# Nanobody substitutions against a bacterial TIR domain

The nanobody covered a mixed surface of helices, loops and strands on a TIR domain-containing protein from Pseudomonadota. Aromatic and aliphatic side chains lay there alongside glycines and several charged groups. All structures and outcomes described here came from computation, not from experiment.

Target sequence: MSLLTEAEVIARSRTVSRQSNIFKSTASTQVYDVFLSHSSNEPLEIIYGIKGYLEDANLTVYIDKVDDPQLSPDHVTPETAEILRMRMKSSKSLLYVYSRHSTKSRWMPWELGYFDALRGSVGILPVTQYAQSEFKGEEYLGLYPYADLALVKNSTRKQLWINRSASEYADLSGWVKGTEKIRRR

Starting nanobody: EVQVVESGGGLVQPGGSLRLSCAASGFGDLFAIYLLGWYRQAPGNQHERVAIISGSGRTKYPDSVKGRFTISRDNAKNTGYLQMNSLKSEDTAVYYCATFPIPGDPDDYKYWGQGTQVTVSS

The predicted pose of the binder on its target:
């Protein structure tokens, strides 16, 4: 059991579709399971690898670099903020990608706070350089549950989990879809 | 424009209780997006965070106050609170309320109050 590593995520990115099947529709008709909050400096291989893992769990994911390439990733305007709010309102959950590339983002913390206030279904998705069994985030990020990839009990199959602690967790897909709550186990 | 103001400090005997308030203004409807934290500073020391709460009510405390201090907020009133129980002389400090967006950015968006004195003395 460990947090996702860069090596795992990059390897997964090599077999994921690089295009989204976005239908031209209003934001009110498009529903995403996950709003993926990531730094503009996050490598595309990391972003696509995460996309692959989420799609393996049958989760649809919004990624601004892929789904709204016209947005300015480094300059937030009132128009950009409104589009992002609209996408967040159309999403069931938010995952905050935390990696060595994401610690300088000015916009990601606002997205996390906004979505937490809106729905509360927020989690941290750590991507580490080396295998780790637990999340060691900045002091404030420890307020939120974190995702990892771990074995299903009595199985060789791995799945994504959302954890408050080692003993308090839920299946990520069920948690995103509202069919499962994080519980002590 | 945006400001926070602390109140509720005072003199109390060891073992006593105090409730601090943090009144926020200028946030409009956005107060709930901000984290709210309580910090303290005794003379000659650096600021110590003693509680933090998210807009949805997630909390965290250092071991020095865990079980004795409780942070809360009322987003409809743009107000935060710190309930301090079982006070010790070591809790004597100026207490500050601060609001800020989610961590990971510089302190550009952090708003501090002017502080309220808490004195625990026999």
């Amino acid at each position: 059991m460990s947090l996702l590593t860069e090596a795992e995520v990059i390897a997964r990115s090599r077999t994921v579709s690089r295009q989204s099947n976005i239908f031209k529709s209003t934001a009110s008709t498009q529903v995403y399971d996950v709003f993926l909050s990531h730094s503009s400096n996050e490598p595309l291989e990391i972003i696509y690898g995460i996309k692959g893992y989420l799609e393996d769990a049958n989760l649809t994911v919004y990624i601004d670099k892929v789904d709204d390439p016209q947005l300015s990733p480094d300059h937030v305007t009132p128009e950009t903020a409104e589009i992002l709010r609209m996408r967040m309102k159309s999403s069931k959950s938010l995952l905050y990608v935390y990696s060595r590339h994401s610690t300088k983002s000015r916009w990601m913390p606002w997205e996390l706070g906004y979505f937490d206030a809106l729905r509360g279904s927020v989690g941290i998705l750590p991507v580490t350089q080396y295998a780790q069994s637990e999340f060691k985030g900045e002091e404030y990020l420890g307020l939120y549950p974190y995702a990892d990839l771990a074995l299903v009990k009595n199985s060789t199959r791995k799945q994504l989990w959302i954890n408050r602690s080692a003993s308090e967790y839920a299946d990520l897909s069920g948690w995103v879809k509202g069919t499962e709550k994080i519980r002590r186990r | 424009e945006v400001q926070v103001v602390e109140s509720g400090g005072g003199l109390v005997q060891p073992g006593g209780s105090l409730r601090l308030s943090c009144a926020a203004s200028g946030f409009g409807d956005l107060f709930a997006i901000y984290l709210l934290g309580w910090y303290r500073q005794a003379p000659g020391n650096q600021h110590e965070r003693v509680a933090i709460i998210s807009g949805s009510g997630r909390t965290k405390y250092p071991d020095s106050v865990k079980g004795r201090f409780t942070i809360s907020r009322d987003n409809a009133k743009n107000t935060g609170y710190l309930q301090m129980n079982s006070l010790k002389s070591e809790d004597t400090a100026v207490y500050y309320c601060a609001t800020f967006p989610i961590p990971g950015d510089p302190d550009d968006y952090k708003y501090w109050g002017q502080g309220t004195q808490v004195t625990v003395s026999s």

Residues were numbered sequentially along each chain, without an antibody numbering scheme. In the starting model, the binder's CDR1 lay against target G113, Y114, Y140 and L143. CDR2 reached from target D116 to Y144, and CDR3 met target R106, P109, L112 and Y140. Each trial was built on and compared with the best design so far, called the reference.

## Trial 1: I to V at position 52 and D to T at position 105

In a word, the prediction for this pair was worse. In the reference, I52 in CDR2 rested against target Y140 and L143, while D105 in CDR3 only grazed target R106. The variant could not be placed reliably on the target. The shorter valine may have loosened the hydrophobic packing, but the trial did not separate the substitutions. Neither was kept.

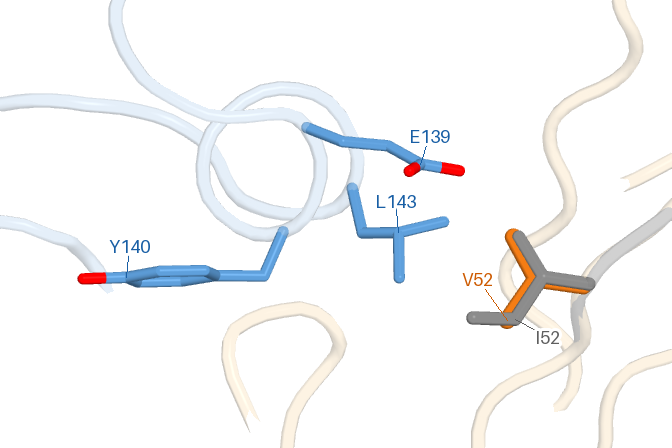
I to V at position 52, with the old side chain in gray, the new one in orange, and target E139, Y140 and L143 in blue. Here and below, any dashes link polar atoms that lie close in one sampled model; the description keeps to bonds found in a majority of the models.

## Trial 2: L to I at position 35

Carrying this substitution, the nanobody was predicted to be a stronger binder than the reference. Both leucine and isoleucine at this CDR1 position touched target Y140 and L143, so the contacts did not explain the gain. Branching closer to the backbone may have suited the available space better. This variant became the reference.

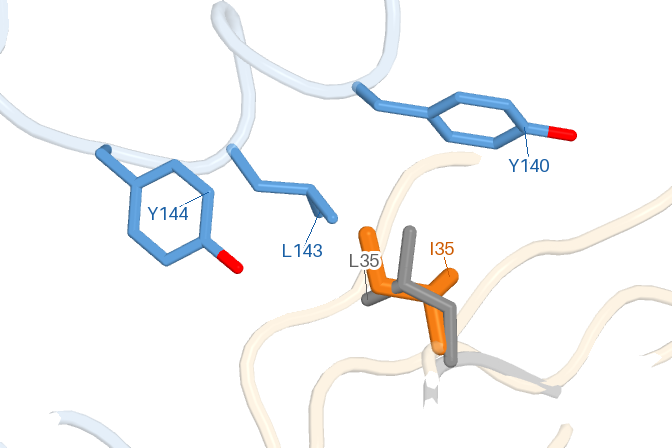
L to I at position 35, beside target Y140, L143 and Y144.

## Trial 3: I to V at position 52 and R to H at position 58

This variant was expected to bind far less tightly than the reference. R58 in CDR2 had formed a salt bridge with target D116, hydrogen-bonded to the backbone of target G120, and lain along target L143 and Y144. Histidine is shorter and mostly uncharged, so it was probably a poor replacement, while valine again trimmed the side chain facing target Y140 and L143. No dependable model of the complex emerged, and the pair was discarded.

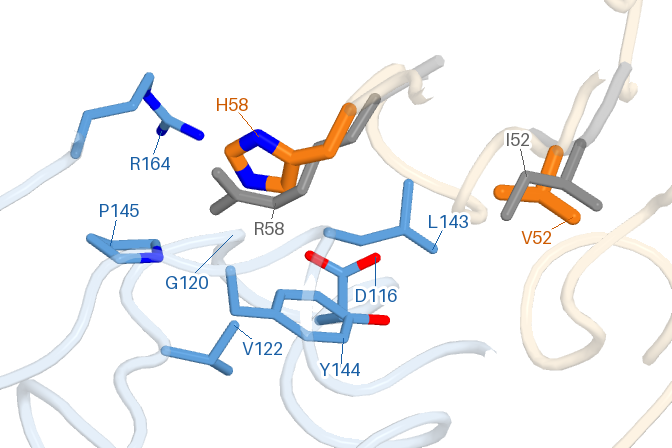
R to H at position 58 and I to V at position 52, near target D116, G120, L143 and Y144.

## Trial 4: P to F at position 103

Phenylalanine rendered the nanobody a much weaker binder in the prediction. P103 in CDR3 had sat against target Y140, and the variant had no trustworthy placement for comparison. Proline restricts the backbone and takes little room, so the substitution may have disturbed the loop's shape or crowded the interface. P103 stayed.

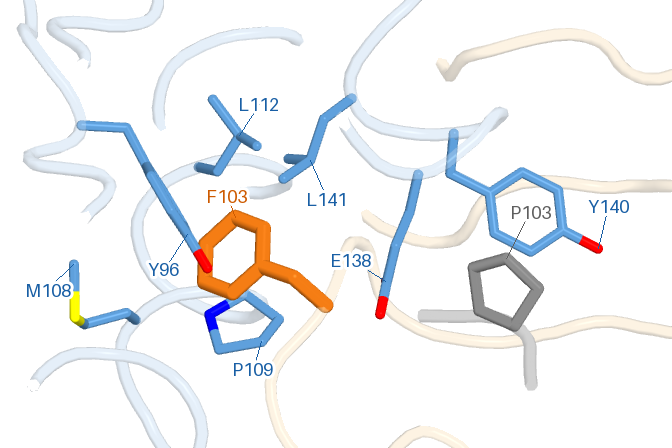
P to F at position 103, with the variant laid onto the earlier design's pose near target Y96, P109, L112 and Y140.

## Trial 5: K to N at position 60

Introduced into CDR2, asparagine compromised the predicted affinity. Binder K60 had only brushed target G142 and L143, yet the variant lacked a well-defined binding arrangement. Such marginal contacts did not account for the loss. The reference was unchanged.

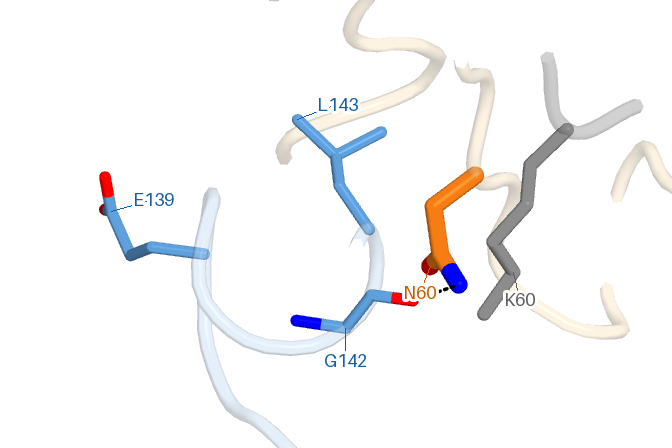
K to N at position 60, beside target E139, G142 and L143.

## Trial 6: P to L at position 101 and I to F at position 102

The computed verdict on these CDR3 substitutions, in a word, was better. Both original residues had leaned on target P109. Binder L101 kept that contact, while F102 reached target L112 and L141. Elsewhere, binder I35 lost its contact with target Y140.

The aromatic ring plausibly filled a hydrophobic patch more fully, and removing proline may have let the loop adjust, but neither substitution was tested alone. Both were carried forward.

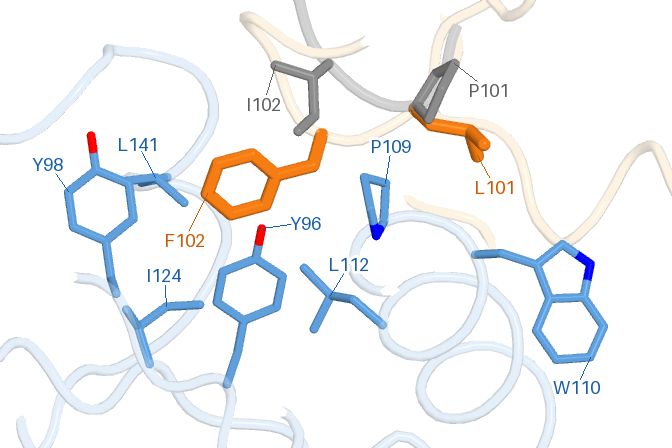
P to L at position 101 and I to F at position 102, among target P109, W110, L112, I124 and L141.

## Trial 7: I to E at position 33 and I to A at position 52

With these substitutions, the nanobody was modelled as a far weaker binder than the reference. I33 in CDR1 had covered W110, G113 and Y114 on a target helix, and binder I52 had touched target L143. The variant's position on the target was uncertain. Burying glutamate against a nonpolar surface is costly, and alanine can leave a gap, so either could have contributed. Both isoleucines were retained.

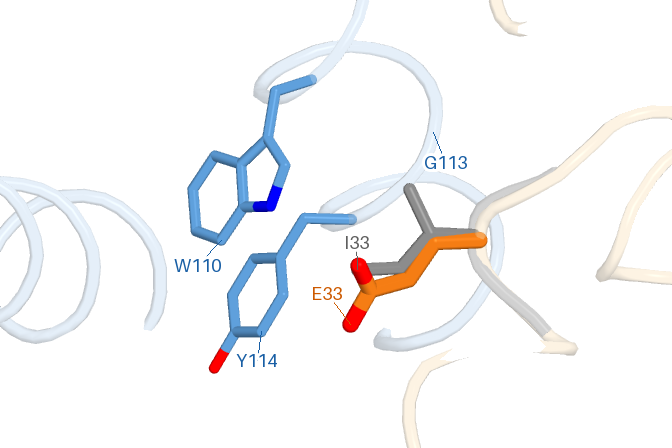
I to E at position 33, with the variant superimposed on the earlier design's pose beside target W110, G113 and Y114.

## Trial 8: L to D at position 30

The aspartate variant was predicted to bind more tightly than the reference. Neither residue at this CDR1 position made a persistent contact with the target, leaving no direct explanation. Replacing a hydrophobic side chain with a water-compatible one may have favored a useful loop conformation. D30 entered the reference.

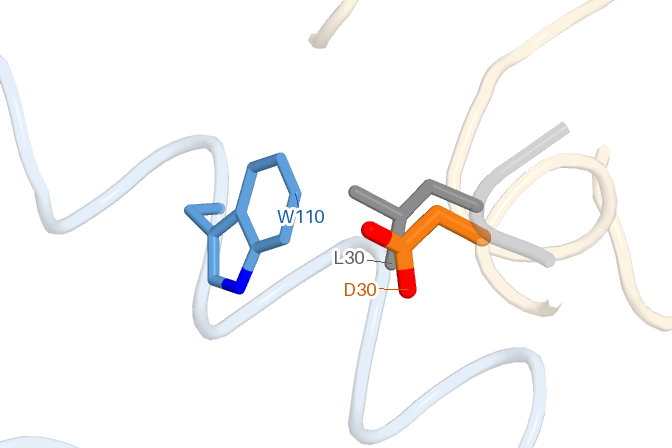
L to D at position 30, shown with target W110.

## Trial 9: K to W at position 60 and D to N at position 105

Together, these substitutions left predicted binding neither stronger nor weaker. Tryptophan in CDR2 lay against target G142, as lysine did in this reference, so the large ring found no new partner. Position 105 in CDR3 had no lasting target contact before or after. The pair was not adopted.

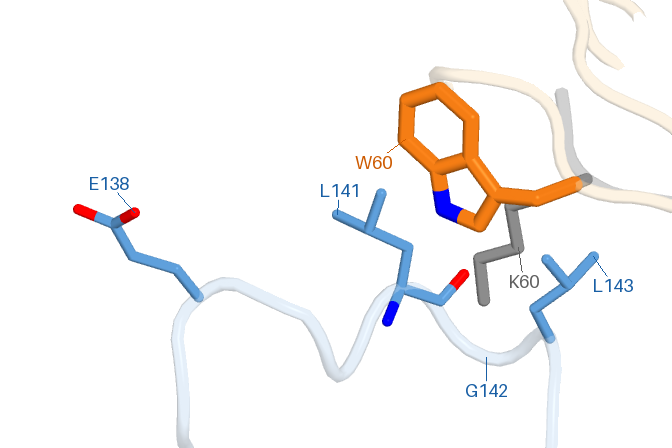
K to W at position 60, near target E138, L141, G142 and L143.

## Trial 10: R to H at position 58

Introduced alone, histidine lowered the computed affinity. Binder H58 still rested on target L143 and Y144, but the salt bridge to target D116 and the hydrogen bond to the target G120 backbone were gone. A salt bridge gained between framework R49 and target E139 did not make up the difference. Because the packing survived, the result suggested that arginine's charge and reach were what mattered. R58 stayed.

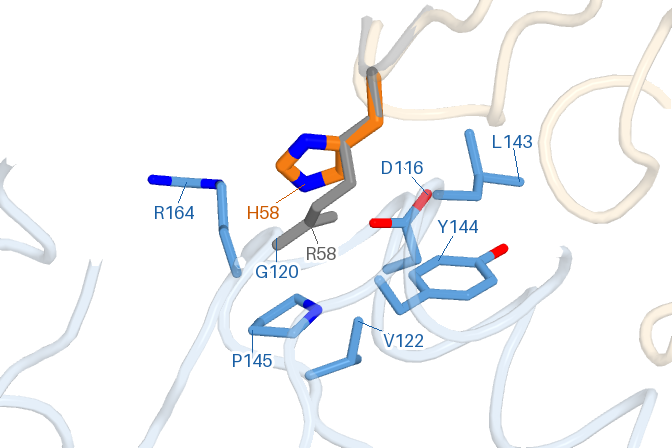
R to H at position 58, with target D116, G120, L143 and Y144.

## Trial 11: Y to I at position 34 and S to N at position 54

Put briefly, the prediction was far worse. Y34 in CDR1 had made no consistent target contact, whereas S54 in CDR2 had hydrogen-bonded to target D116. The variant gave no reliable complex. Asparagine may have fitted poorly where the small serine sat, or tyrosine may have supported the binder's own loops. The trial could not distinguish these explanations, and both substitutions were dropped.

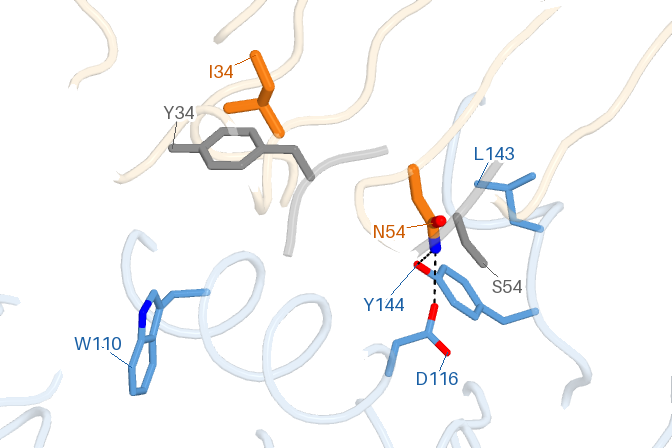
Y to I at position 34 and S to N at position 54, near target W110, D116, L143 and Y144.

## Trial 12: S to P at position 56

Carrying proline here, the nanobody was expected to bind about as well as the reference. S56 in CDR2 had hydrogen-bonded to target D116 through both backbone and side chain. Proline, with neither an amide hydrogen nor a hydroxyl, kept only the packing. The hydrogen bonds from binder S54 and G55 to target D116, and from binder R58 to target G120, also disappeared.

Meanwhile, binder K60 gained a hydrogen bond to the target E139 backbone, and binder F102 reached target Y98. These gains may have offset the losses. The reference kept serine.

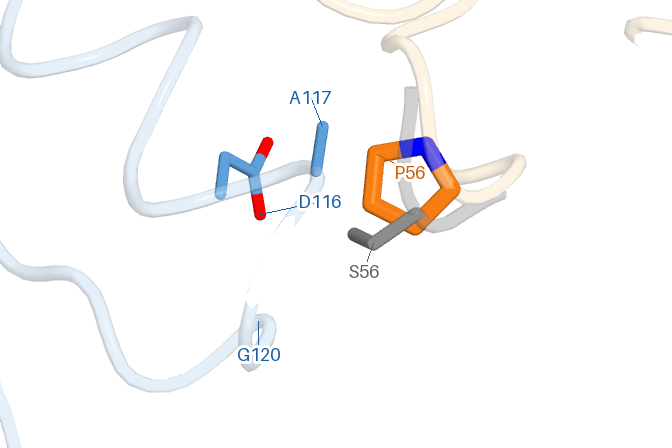
S to P at position 56, beside target D116, A117 and G120.

## Trial 13: F to G at position 102

Glycine made the nanobody less effective at binding in the model. In the reference, F102 in CDR3 nestled against target L112, I124 and Y144, whereas glycine merely skimmed target P109 and Y140. Binder R49 gained packing and a salt bridge with target E139, and binder F100 met target Y140, without rescuing the variant. This supported a role for hydrophobic bulk at position 102, although added loop flexibility could also have hurt. F102 was retained.

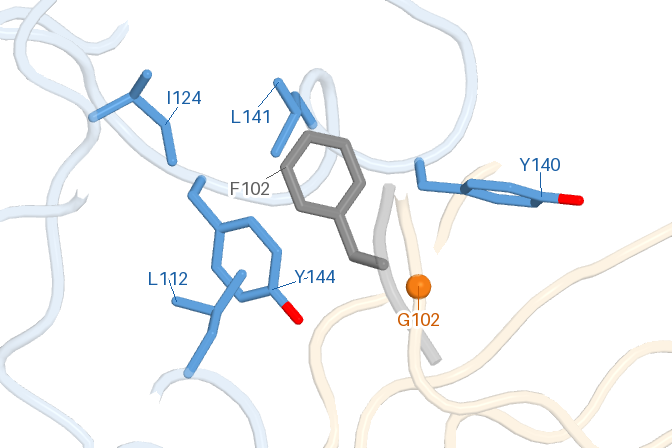
F to G at position 102, among target L112, I124, Y140, L141 and Y144.

## Trial 14: I to M at position 52

Placed in CDR2, methionine roughly conserved the predicted affinity. It touched target L143 as isoleucine had, and binder R49 gained a salt bridge with target E139. The position apparently tolerated another hydrophobic side chain of similar volume. The reference was unchanged.

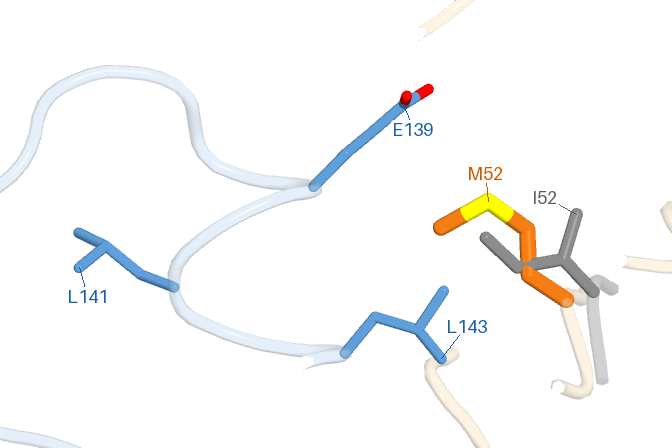
I to M at position 52, near target E139, L141 and L143.

## Trial 15: I to H at position 33 and K to N at position 60

In short, the computed outcome was far worse. H33 in CDR1 kept contact with target G113 and Y114 but lost target W110, while N60 in CDR2 still touched target G142. In CDR3, D105 gained a salt bridge with target K104, and binder Y109 settled against target R106.

The more polar histidine may have suited the helix poorly. However, asparagine at position 60 had already been unfavorable alone, so the loss could not be assigned to position 33. Neither substitution was kept.

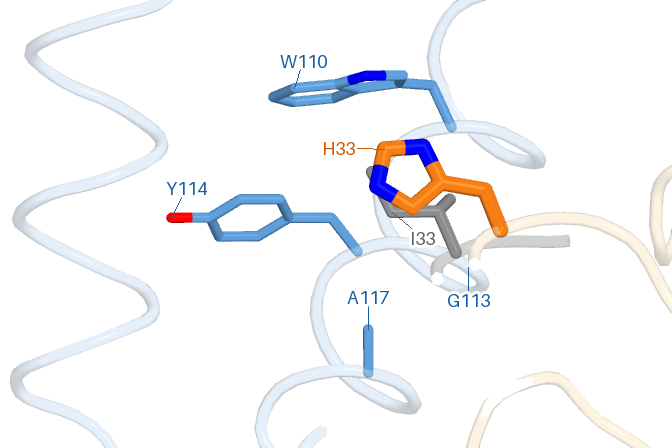
I to H at position 33, beside target W110, G113, Y114 and A117.

## The resulting design

The best design was the variant from trial 8. It carried L to D at position 30, L to I at position 35, P to L at position 101 and I to F at position 102. It was predicted to bind far better than the starting nanobody, with moderate confidence in the modelled interface.

Final sequence: EVQVVESGGGLVQPGGSLRLSCAASGFGDDFAIYILGWYRQAPGNQHERVAIISGSGRTKYPDSVKGRFTISRDNAKNTGYLQMNSLKSEDTAVYYCATFLFPGDPDDYKYWGQGTQVTVSS

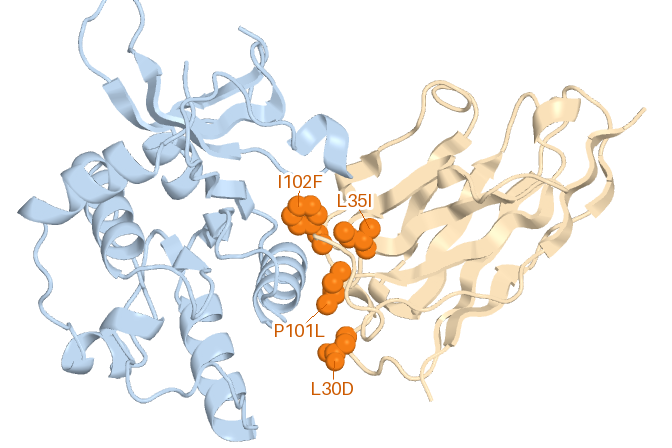
The whole final complex, with the target in pale blue, the binder in pale orange and the side chains that differ from the start as orange spheres.

## What this target wanted from a binder

The predictions favored broad hydrophobic coverage beside a polar anchor. In CDR3, aromatic F102 covered target L112, I124 and Y144, flanked by L101 against target P109 and W110 and compact P103 against target Y96. Aliphatic binder residues completed the patch, with I33 on target W110, G113 and Y114, and I35 and I52 on target L143. Methionine served about as well at position 52.

The anchor centered on target D116, which paired with the long, positive side chain of binder R58 and accepted hydrogen bonds from binder S54, G55 and S56. Those hydrogen bonds appeared more replaceable than the arginine. Outside the direct contacts, aspartate was favored over leucine at binder position 30.

The predictions disfavored histidine at binder position 58, asparagine at 60, glycine at 102 and especially phenylalanine at 103. Polar or charged residues at 33, smaller residues at 52, isoleucine at 34 and asparagine at 54 also warranted caution, although that evidence came only from paired substitutions.